Design review of a minibinder against a Methanomicrobiales STAS domain-containing protein

The target was a STAS domain-containing protein from Methanomicrobiales.

Target sequence: MKQLPVTTIVGRNIMQMNYTRTEGMMVVSIIGRLDTRTTPEFIKCSAGWPVEPMVLDLTGLEYLSSTGLRALLQLKRDFTRKGVAVVIAGSGGLVDKVLRMSGFEQVFTLYPAVPDAIVGVASGSA

Starting binder sequence: SKPLAKFKWNMVEERVTFYERVEEQGQKILEIIKNPENFTEEQIKEILKEAPIKVKQAVIDFIRNVKKEIERFLKALQ

Predicted starting complex, target first:
């Protein structure tokens, strides 16, 4: 399986993505802003991700636009079509409000923190 | 199951589309949607003053349909 880079930086450090593999799943930490300027690169990068159980770590995400929301939804559709879990962990503040007001908890499992998500995915609860 | 999953998916799609439409009208209106408790009734009226009537109604309807924290805010609007 191809090895992903440790870090992807988009724009002038507007968004950073860090990758960690643990317990048969990939943790993708999205840091900074997922918006109209950064989403095209997020989509390009995510299209090359291995299809394996995934935790989207939003602990460091400070801003999420409608463009970013659609990108996350498309990713979920792709993984669901392939029968592979993808969950969200660590959204906080305004990002969490945006996710819940958009109803994302109806199609994603939202965990308070990455460790909770790892346990949930590993147990098949996701 | 499949009908329920499709319903949930469609609901999320509609809410994301609503969010996009509000976002196109301006960041100030979007901030009301994201964190309505940070705005007084007078601030909301001023921000929405020049918004199209359909956008005003859509913002109010969205707030009305969101959880308990928004209910206090809706009372302030009325």
């Amino acid at each position: 399986m191809k090895q992903l880079p440790v870090t992807t930086i988009v724009g002038r450090n507007i968004m950073q993505m860090n990758y960690t593999r643990t317990e048969g799943m990939m943790v993708v930490s999205i840091i900074g802003r997922l918006d109209t300027r950064t989403t095209p690169e997020f989509i390009k990068c995510s299209a090359g991700w291995p299809v394996e159980p995934m935790v989207l770590d939003l602990t460091g995400l400070e801003y999420l636009s409608s463009t970013g929301l659609r990108a996350l939804l498309q990713l979920k559709r792709d993984f669901t079509r392939k029968g592979v879990a993808v969950v969200i962990a660590g959204s906080g503040g305004l990002v969490d409000k945006v996710l819940r007001m958009s109803g994302f908890e109806q199609v994603f499992t939202l965990y308070p923190a990455v460790p909770d998500a790892i346990v949930g995915v590993a147990s098949g609860s996701a | 199951s499949k009908p329920l999953a499709k319903f949930k998916w469609n609901m999320v799609e509609e809410r994301v589309t609503f969010y996009e439409r509000v976002e196109e009208q301006g960041q100030k209106i979007l901030e009301i949607i994201k964190n309505p408790e940070n705005f007084t009734e007078e601030q909301i009226k001023e921000i929405l003053k020049e918004a199209p009537i359909k956008v005003k109604q859509a913002v109010i309807d969205f707030i009305r349909n969101v959880k308990k924290e928004i209910e206090r805010f809706l009372k302030a609007l009325q």

All structures and outcomes described here were predicted by computation, and none was measured in an experiment.

The first design changed binder phenylalanine 73 to tyrosine and was predicted to be neutral. Phe73, in the second helix, had no consistent contact with the target, so the added hydroxyl probably had little to act on, although the variant could not be placed reliably. The starting sequence remained the incumbent.

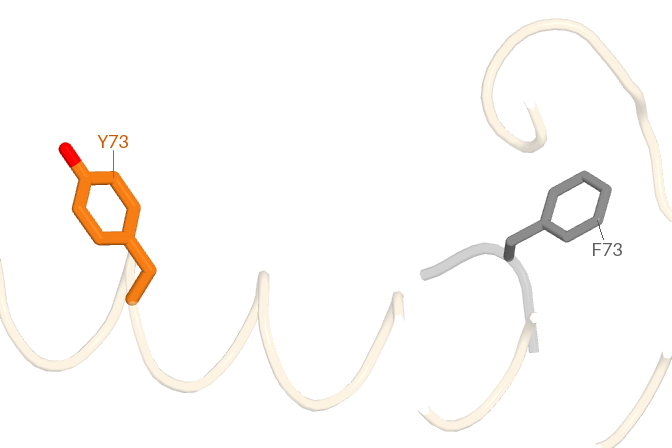
Phenylalanine 73 to tyrosine, overlaid on the earlier pose, with the old side chain gray, the new one orange, and no target residue (blue in these close-ups) near enough to draw. Each close-up shows one of several predicted models, with close polar atoms joined by dashes; the text follows the consensus of the predictions, so the two can differ.

Mutating glutamate 31 to leucine and asparagine 35 to valine lowered predicted affinity. Glu31, in the first helix, made no lasting target contact, while Asn35, in the following loop, hydrogen-bonded to target Lys97. A valine side chain cannot make that bond, but the binding mode was uncertain and neither mutation was tried alone.

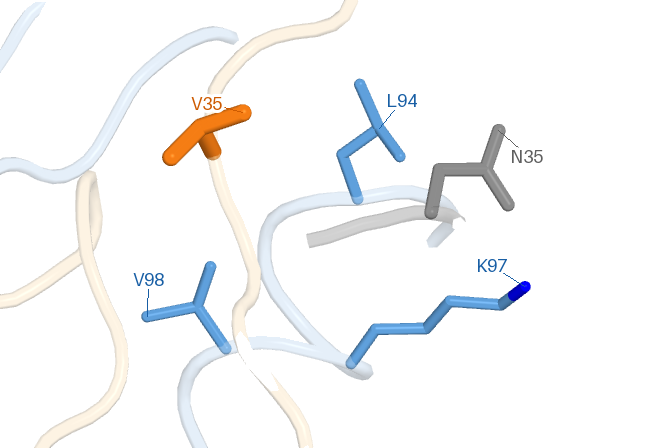
Asparagine 35 to valine, overlaid on the earlier pose, with target Leu94, Lys97 and Val98.

With phenylalanine 62 changed to aspartate, the design ranked level with the incumbent and was not kept. Phe62 had rested against target Met101 from the second helix. Replacing that ring with a charge made little difference, which suggests the contact mattered little, though the variant's position on the target was unresolved.

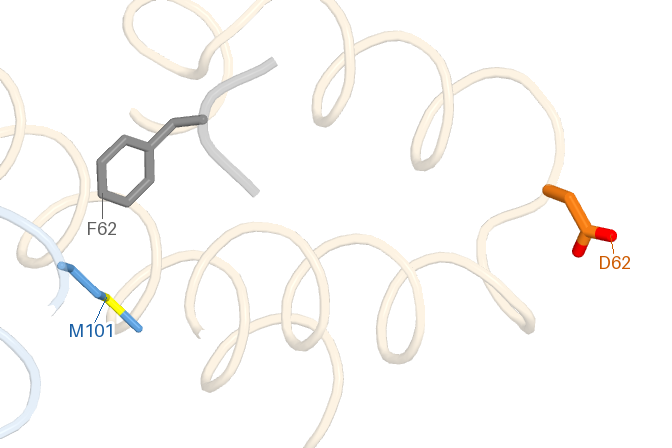
Phenylalanine 62 to aspartate, overlaid on the earlier pose, beside target Met101.

The combination of glutamate 23 to arginine, asparagine 35 to phenylalanine and proline 36 to valine scored below the incumbent. In the first helix, Glu23 had hydrogen-bonded to the backbone and side chain of target Ser66, an acceptor role that arginine cannot fill. The other mutations removed the amide that bonded to target Lys97 and a loop proline that grazed target Met101. No dependable model of the complex emerged to separate these effects.

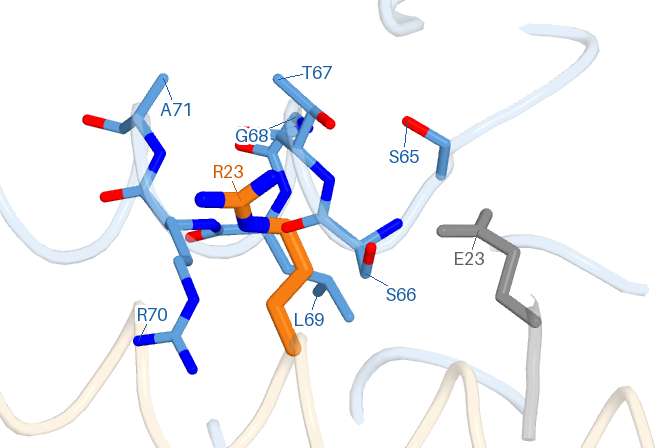
Glutamate 23 to arginine, overlaid on the earlier pose, with target Ser65, Ser66, Thr67 and Arg70.

Tyrosine 19 to phenylalanine raised predicted affinity, and this design became the incumbent. In the first helix, Tyr19 had lain against target Ser66, Leu69 and Val98, whereas Phe19 kept Leu69 and met Met101 and Ser102. The tyrosine hydroxyl had no hydrogen bond with the target, so removing it plausibly let the ring settle into a largely nonpolar patch. Elsewhere, binder Lys34 gained a backbone hydrogen bond with target Lys97, and binder Val66 lost touch with target Met101.

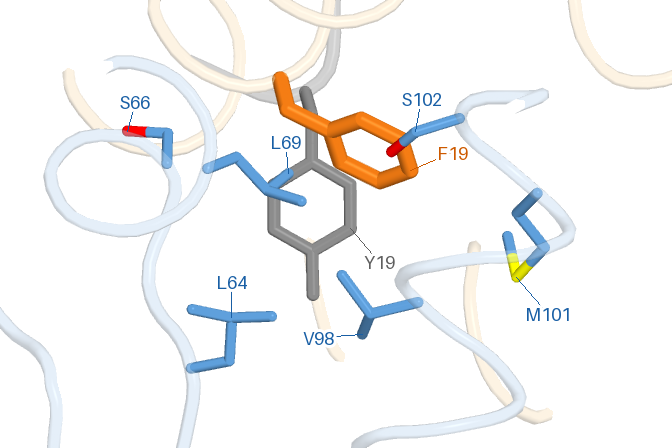
Tyrosine 19 to phenylalanine among target Ser66, Leu69, Val98, Met101 and Ser102.

Changing threonine 17 to asparagine, glutamate 20 to glycine and phenylalanine 62 to valine left predicted affinity about the same, and the incumbent stayed. Target Arg70 lost its hydrogen bond with binder Thr17 and its salt bridges with Glu20 and the unmutated Glu13, all in the first helix. Val62 did not reach target Met101, and binder Lys34 lost its contacts. These losses do not explain an unchanged result, but they suggest that the polar network around Arg70 was not essential.

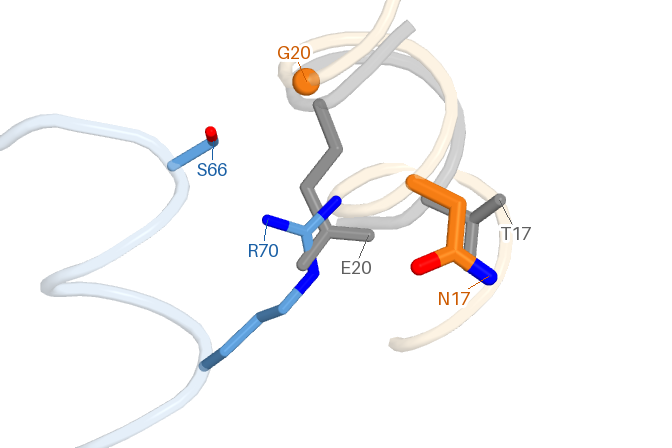
Glutamate 20 to glycine and threonine 17 to asparagine, with target Ser66 and Arg70.

Glutamate 20 to aspartate with lysine 34 to aspartate was computed to be strongly unfavorable. Glu20 had paired with target Arg70, while Lys34, at the end of the first helix, had met target Lys97 and Val98. Aspartate has a short reach and favors helices less than either original residue, which may have mattered, but there was no trustworthy pose to check.

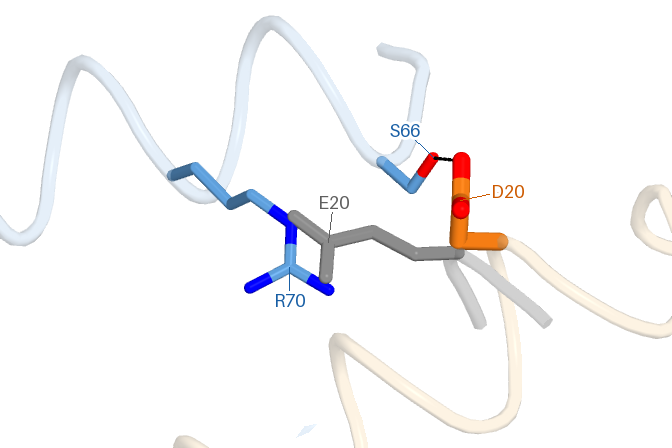
Glutamate 20 to aspartate near target Ser66 and Arg70.

Predicted affinity fell when phenylalanine 19 was mutated to valine. The ring had spanned target Leu69, Met101 and Ser102, and a small branched side chain probably could not cover that patch. Although the new arrangement was uncertain, this single mutation indicated that being nonpolar was not enough here.

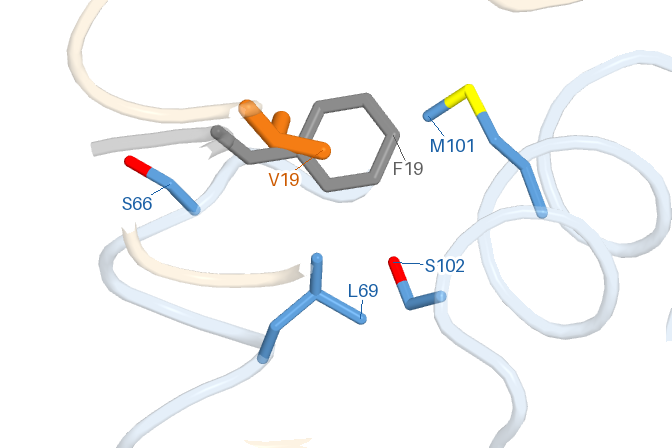
Phenylalanine 19 to valine, with target Ser66, Leu69, Met101 and Ser102.

A design carrying tryptophan 9 to alanine, arginine 15 to leucine and glutamate 37 to aspartate ranked far lower. Early in the first helix, Trp9 had covered target Leu73, Lys76, Arg77 and Val107, and Arg15 had hydrogen-bonded to the target Met101 backbone. Glu37, in the loop, only brushed target Lys97. Losing the broad indole surface is the likeliest cause, though it was not isolated and the variant found no convincing binding mode.

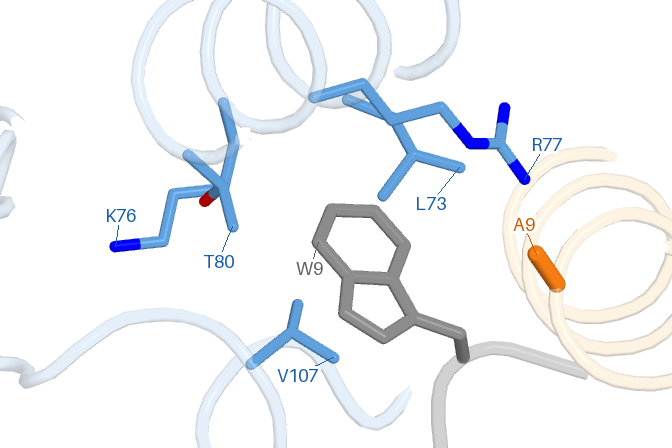
Tryptophan 9 to alanine, overlaid on the earlier pose, with target Leu73, Lys76, Arg77 and Val107.

Arginine 15 to lysine was predicted to be neutral and was not carried forward. Lys15 still leaned on target Ser102 but lacked the hydrogen bond to the Met101 backbone, while nearby contacts, including those of binder Phe19, shifted. That bond therefore appeared dispensable, at least with another long, basic side chain in place.

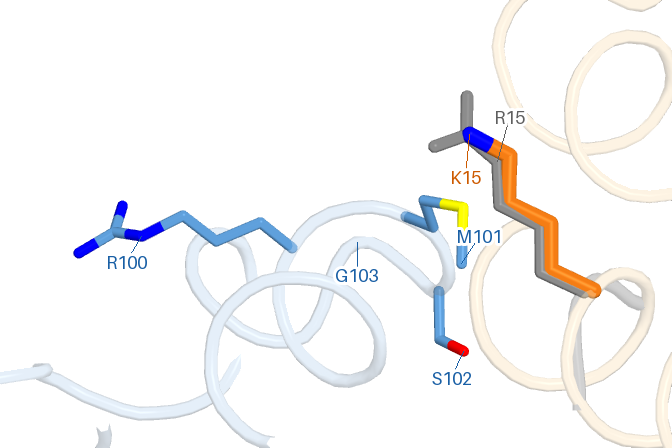
Arginine 15 to lysine beside target Arg100, Met101, Ser102 and Gly103.

Together, valine 12 to glutamine and lysine 67 to tyrosine were predicted to be highly deleterious. Val12, in the first helix, had nestled among target Leu73, Gly103, Phe104 and Val107, where a longer polar side chain would probably fit poorly. Lys67, in the second helix, had touched target Met101 and sat near the like charge of target Lys97. Any relief of that repulsion did not rescue the design, whose placement was unreliable.

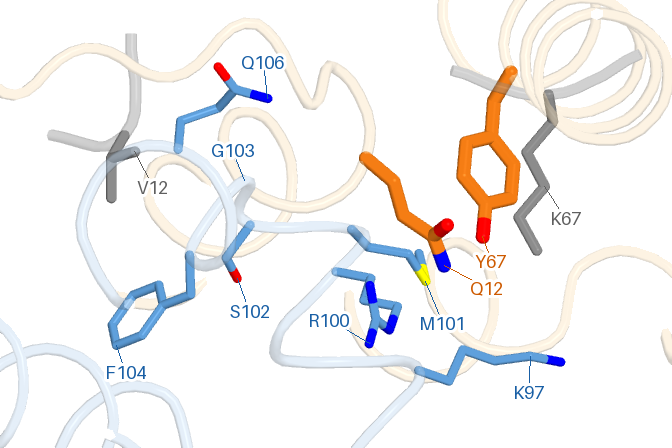
Valine 12 to glutamine and lysine 67 to tyrosine, overlaid on the earlier pose, with target Lys97, Met101, Gly103 and Phe104.

Pairing glutamate 20 to tyrosine with lysine 34 to arginine sent predicted affinity sharply down. Tyrosine could not keep the salt bridge to target Arg70, but glycine had been tolerated here, so crowding by the ring is a more plausible cause. Arg34 also put a larger cation near target Lys97. The modelled complex was too doubtful to settle the question.

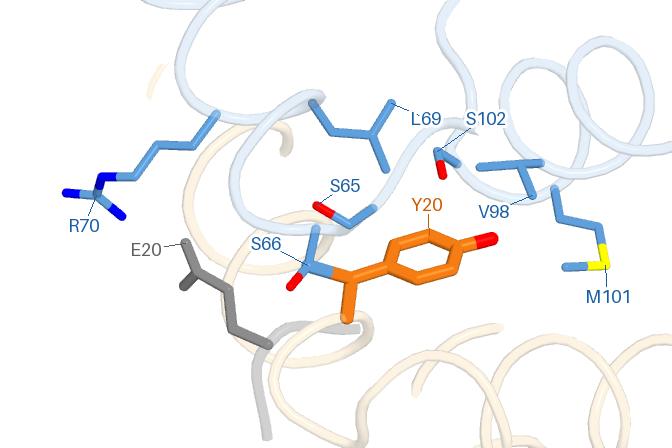
Glutamate 20 to tyrosine, with target Ser66, Leu69, Arg70 and Met101.

Glutamate 13 to lysine plus phenylalanine 19 to leucine scored below the incumbent. Glu13 had formed salt bridges with target Arg70 and Arg77, which would be expected to repel a lysine, and leucine offered target Leu69 and Met101 less surface than the ring. Either could have contributed, and the pose was ill defined.

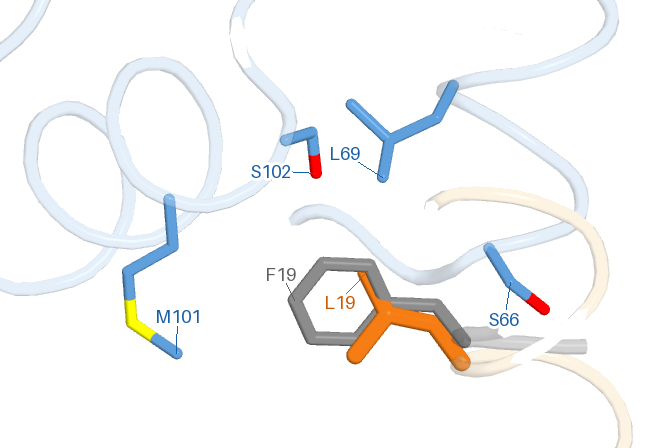
Phenylalanine 19 to leucine near target Ser66, Leu69, Met101 and Ser102.

The next design combined phenylalanine 19 to leucine with isoleucine 33 to threonine and ranked lower than the incumbent. Ile33, late in the first helix, had only skimmed target Met101, though a polar replacement might have disturbed the binder's own packing. With no secure pose, the result was only suggestive, but it fitted a preference for phenylalanine at position 19.

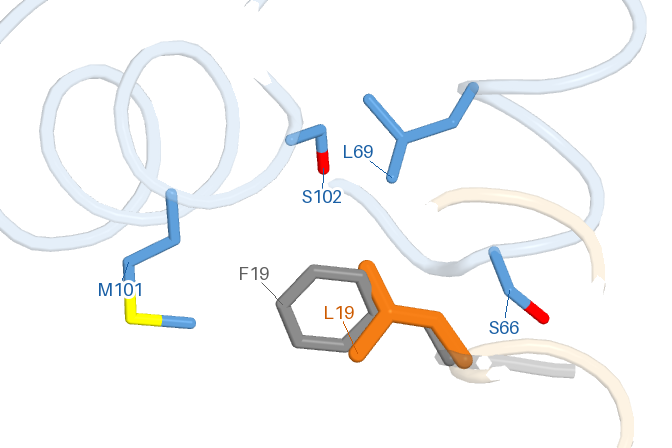
Phenylalanine 19 to leucine, with target Ser66, Leu69, Met101 and Ser102.

Lysine 8 to glutamine, arginine 15 to histidine and lysine 34 to phenylalanine were jointly computed to be unfavorable. These first-helix positions had contacted target Gln106, Met101 and Ser102, and Lys97 and Val98, respectively. Each lost a long, flexible, basic side chain, but the variant's contacts could not be established and the cause stayed open.

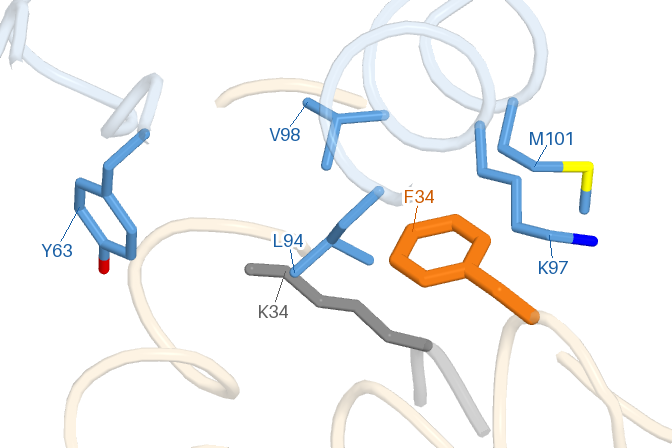
Lysine 34 to phenylalanine, with target Tyr63, Leu94, Lys97, Val98 and Met101.

Mutating glycine 26 to arginine, lysine 34 to glutamate and arginine 72 to lysine raised predicted affinity greatly, making this the new incumbent. None of the new side chains held a steady target contact, and position 34 gave up target Lys97 and Val98. Binder Glu13 gained packing against target Leu73 and binder Glu20 against target Arg70, while binder Phe19 lost target Leu69. These shifts hardly explain so large a gain. Replacing glycine may have stiffened the first helix, and Glu34 may have better suited the positive charge of target Lys97, but neither was tested separately.

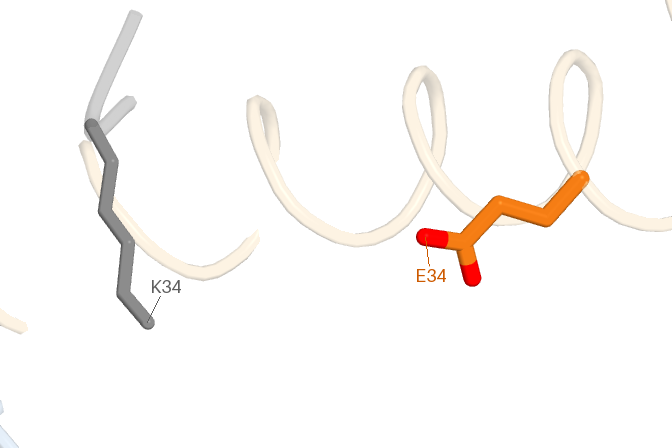
Lysine 34 to glutamate, with the old binder overlaid on the new pose and no target residue near enough to draw.

Proline 52 to valine with lysine 56 to isoleucine was predicted to be beneficial, and both mutations joined the incumbent. These second-helix positions had no persistent target contact before or after, so the interface offered no explanation. Removing a helical proline or adding nonpolar packing may have steadied the binder's fold.

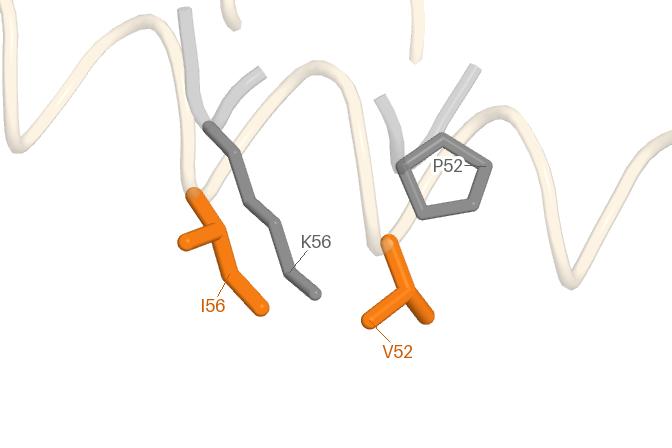
Proline 52 to valine and lysine 56 to isoleucine, with no target residue near enough to draw.

A design with arginine 15 to asparagine, threonine 17 to lysine and glutamate 20 to aspartate scored far below the incumbent. Asn15 gained a hydrogen bond to the target Ser102 backbone, and Asp20 kept the salt bridge to target Arg70 while bonding to Ser66. However, Lys17 lost the hydrogen bond to that arginine, binder Glu13 lost its salt bridge to it, and binder Glu23 lost its bonds to target Ser66. Since similar losses at Arg70 had been tolerated earlier, the detachment of Glu23 or the new positive charge near Arg70 may have mattered more.

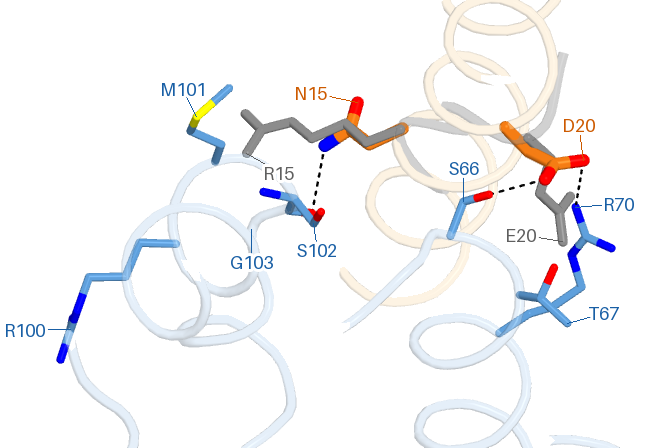
Glutamate 20 to aspartate and arginine 15 to asparagine, with target Ser66, Arg70, Met101 and Ser102.

Predicted affinity dropped steeply with lysine 8 to alanine and glutamate 13 to glutamine. Ala8 scarcely reached target Gln106, where the lysine had packed. Gln13 lost the salt bridges to target Arg70 and Arg77 and only grazed Leu73, and a new hydrogen bond from binder Glu23 to target Tyr63 did not compensate. Removing the acid from between the arginines is a plausible cause, though the loss at position 8 may have shared in it.

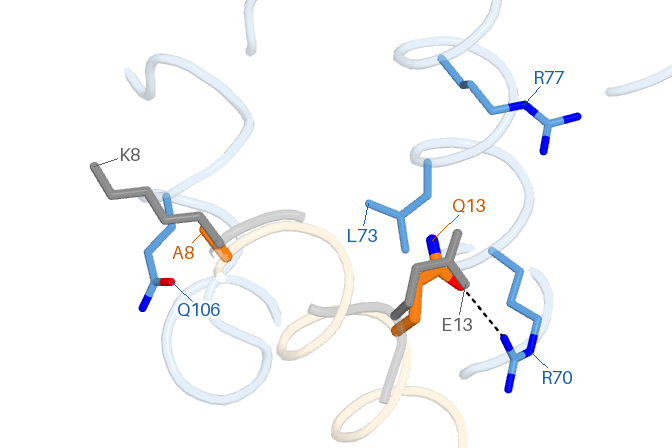
Glutamate 13 to glutamine and lysine 8 to alanine, with target Arg70, Leu73, Arg77 and Gln106.

The best design overall carried tyrosine 19 to phenylalanine, glycine 26 to arginine, lysine 34 to glutamate, proline 52 to valine, lysine 56 to isoleucine and arginine 72 to lysine. It ranked far higher than the start, and its interface was modelled with confidence.

Final binder sequence: SKPLAKFKWNMVEERVTFFERVEEQRQKILEIIENPENFTEEQIKEILKEAVIKVIQAVIDFIRNVKKEIEKFLKALQ

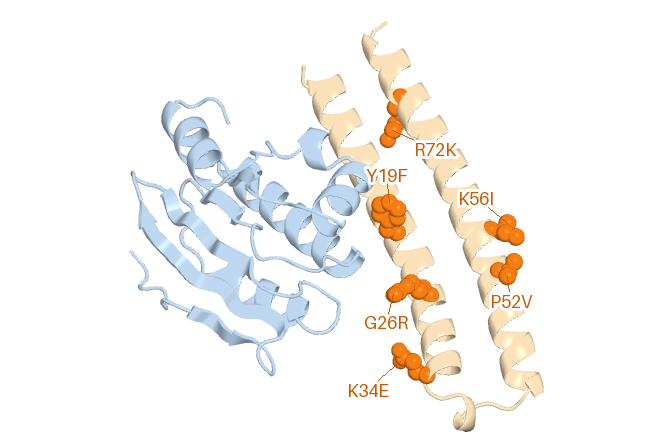
The whole final complex, with the target pale blue, the binder pale orange and the side chains that differ from the start as orange spheres.

The predictions favored a binder that met this target with one face of its first helix. Nonpolar contacts came from Trp9 over target Leu73 and Val107, compact Val12 beside target Gly103 and Phe104, Val16 against target Leu69, and Phe19 on target Met101 and Ser102. Only position 19 among these was varied alone, and there phenylalanine outranked tyrosine and valine. The favored polar residues were Glu13 between target Arg70 and Arg77, Glu23 at target Ser66, Lys8 against target Gln106, and arginine or lysine at position 15. Thr17 and Glu20 also engaged target Arg70 but appeared less essential.

The predictions argued against shrinking Trp9 or Phe19, making position 12 polar, removing the acids at 13 and 23, or placing aspartate or tyrosine at 20, although most of that evidence came from combined mutations with uncertain poses. They also favored attention to the scaffold, since most of the retained mutations sat at positions with no steady target contact.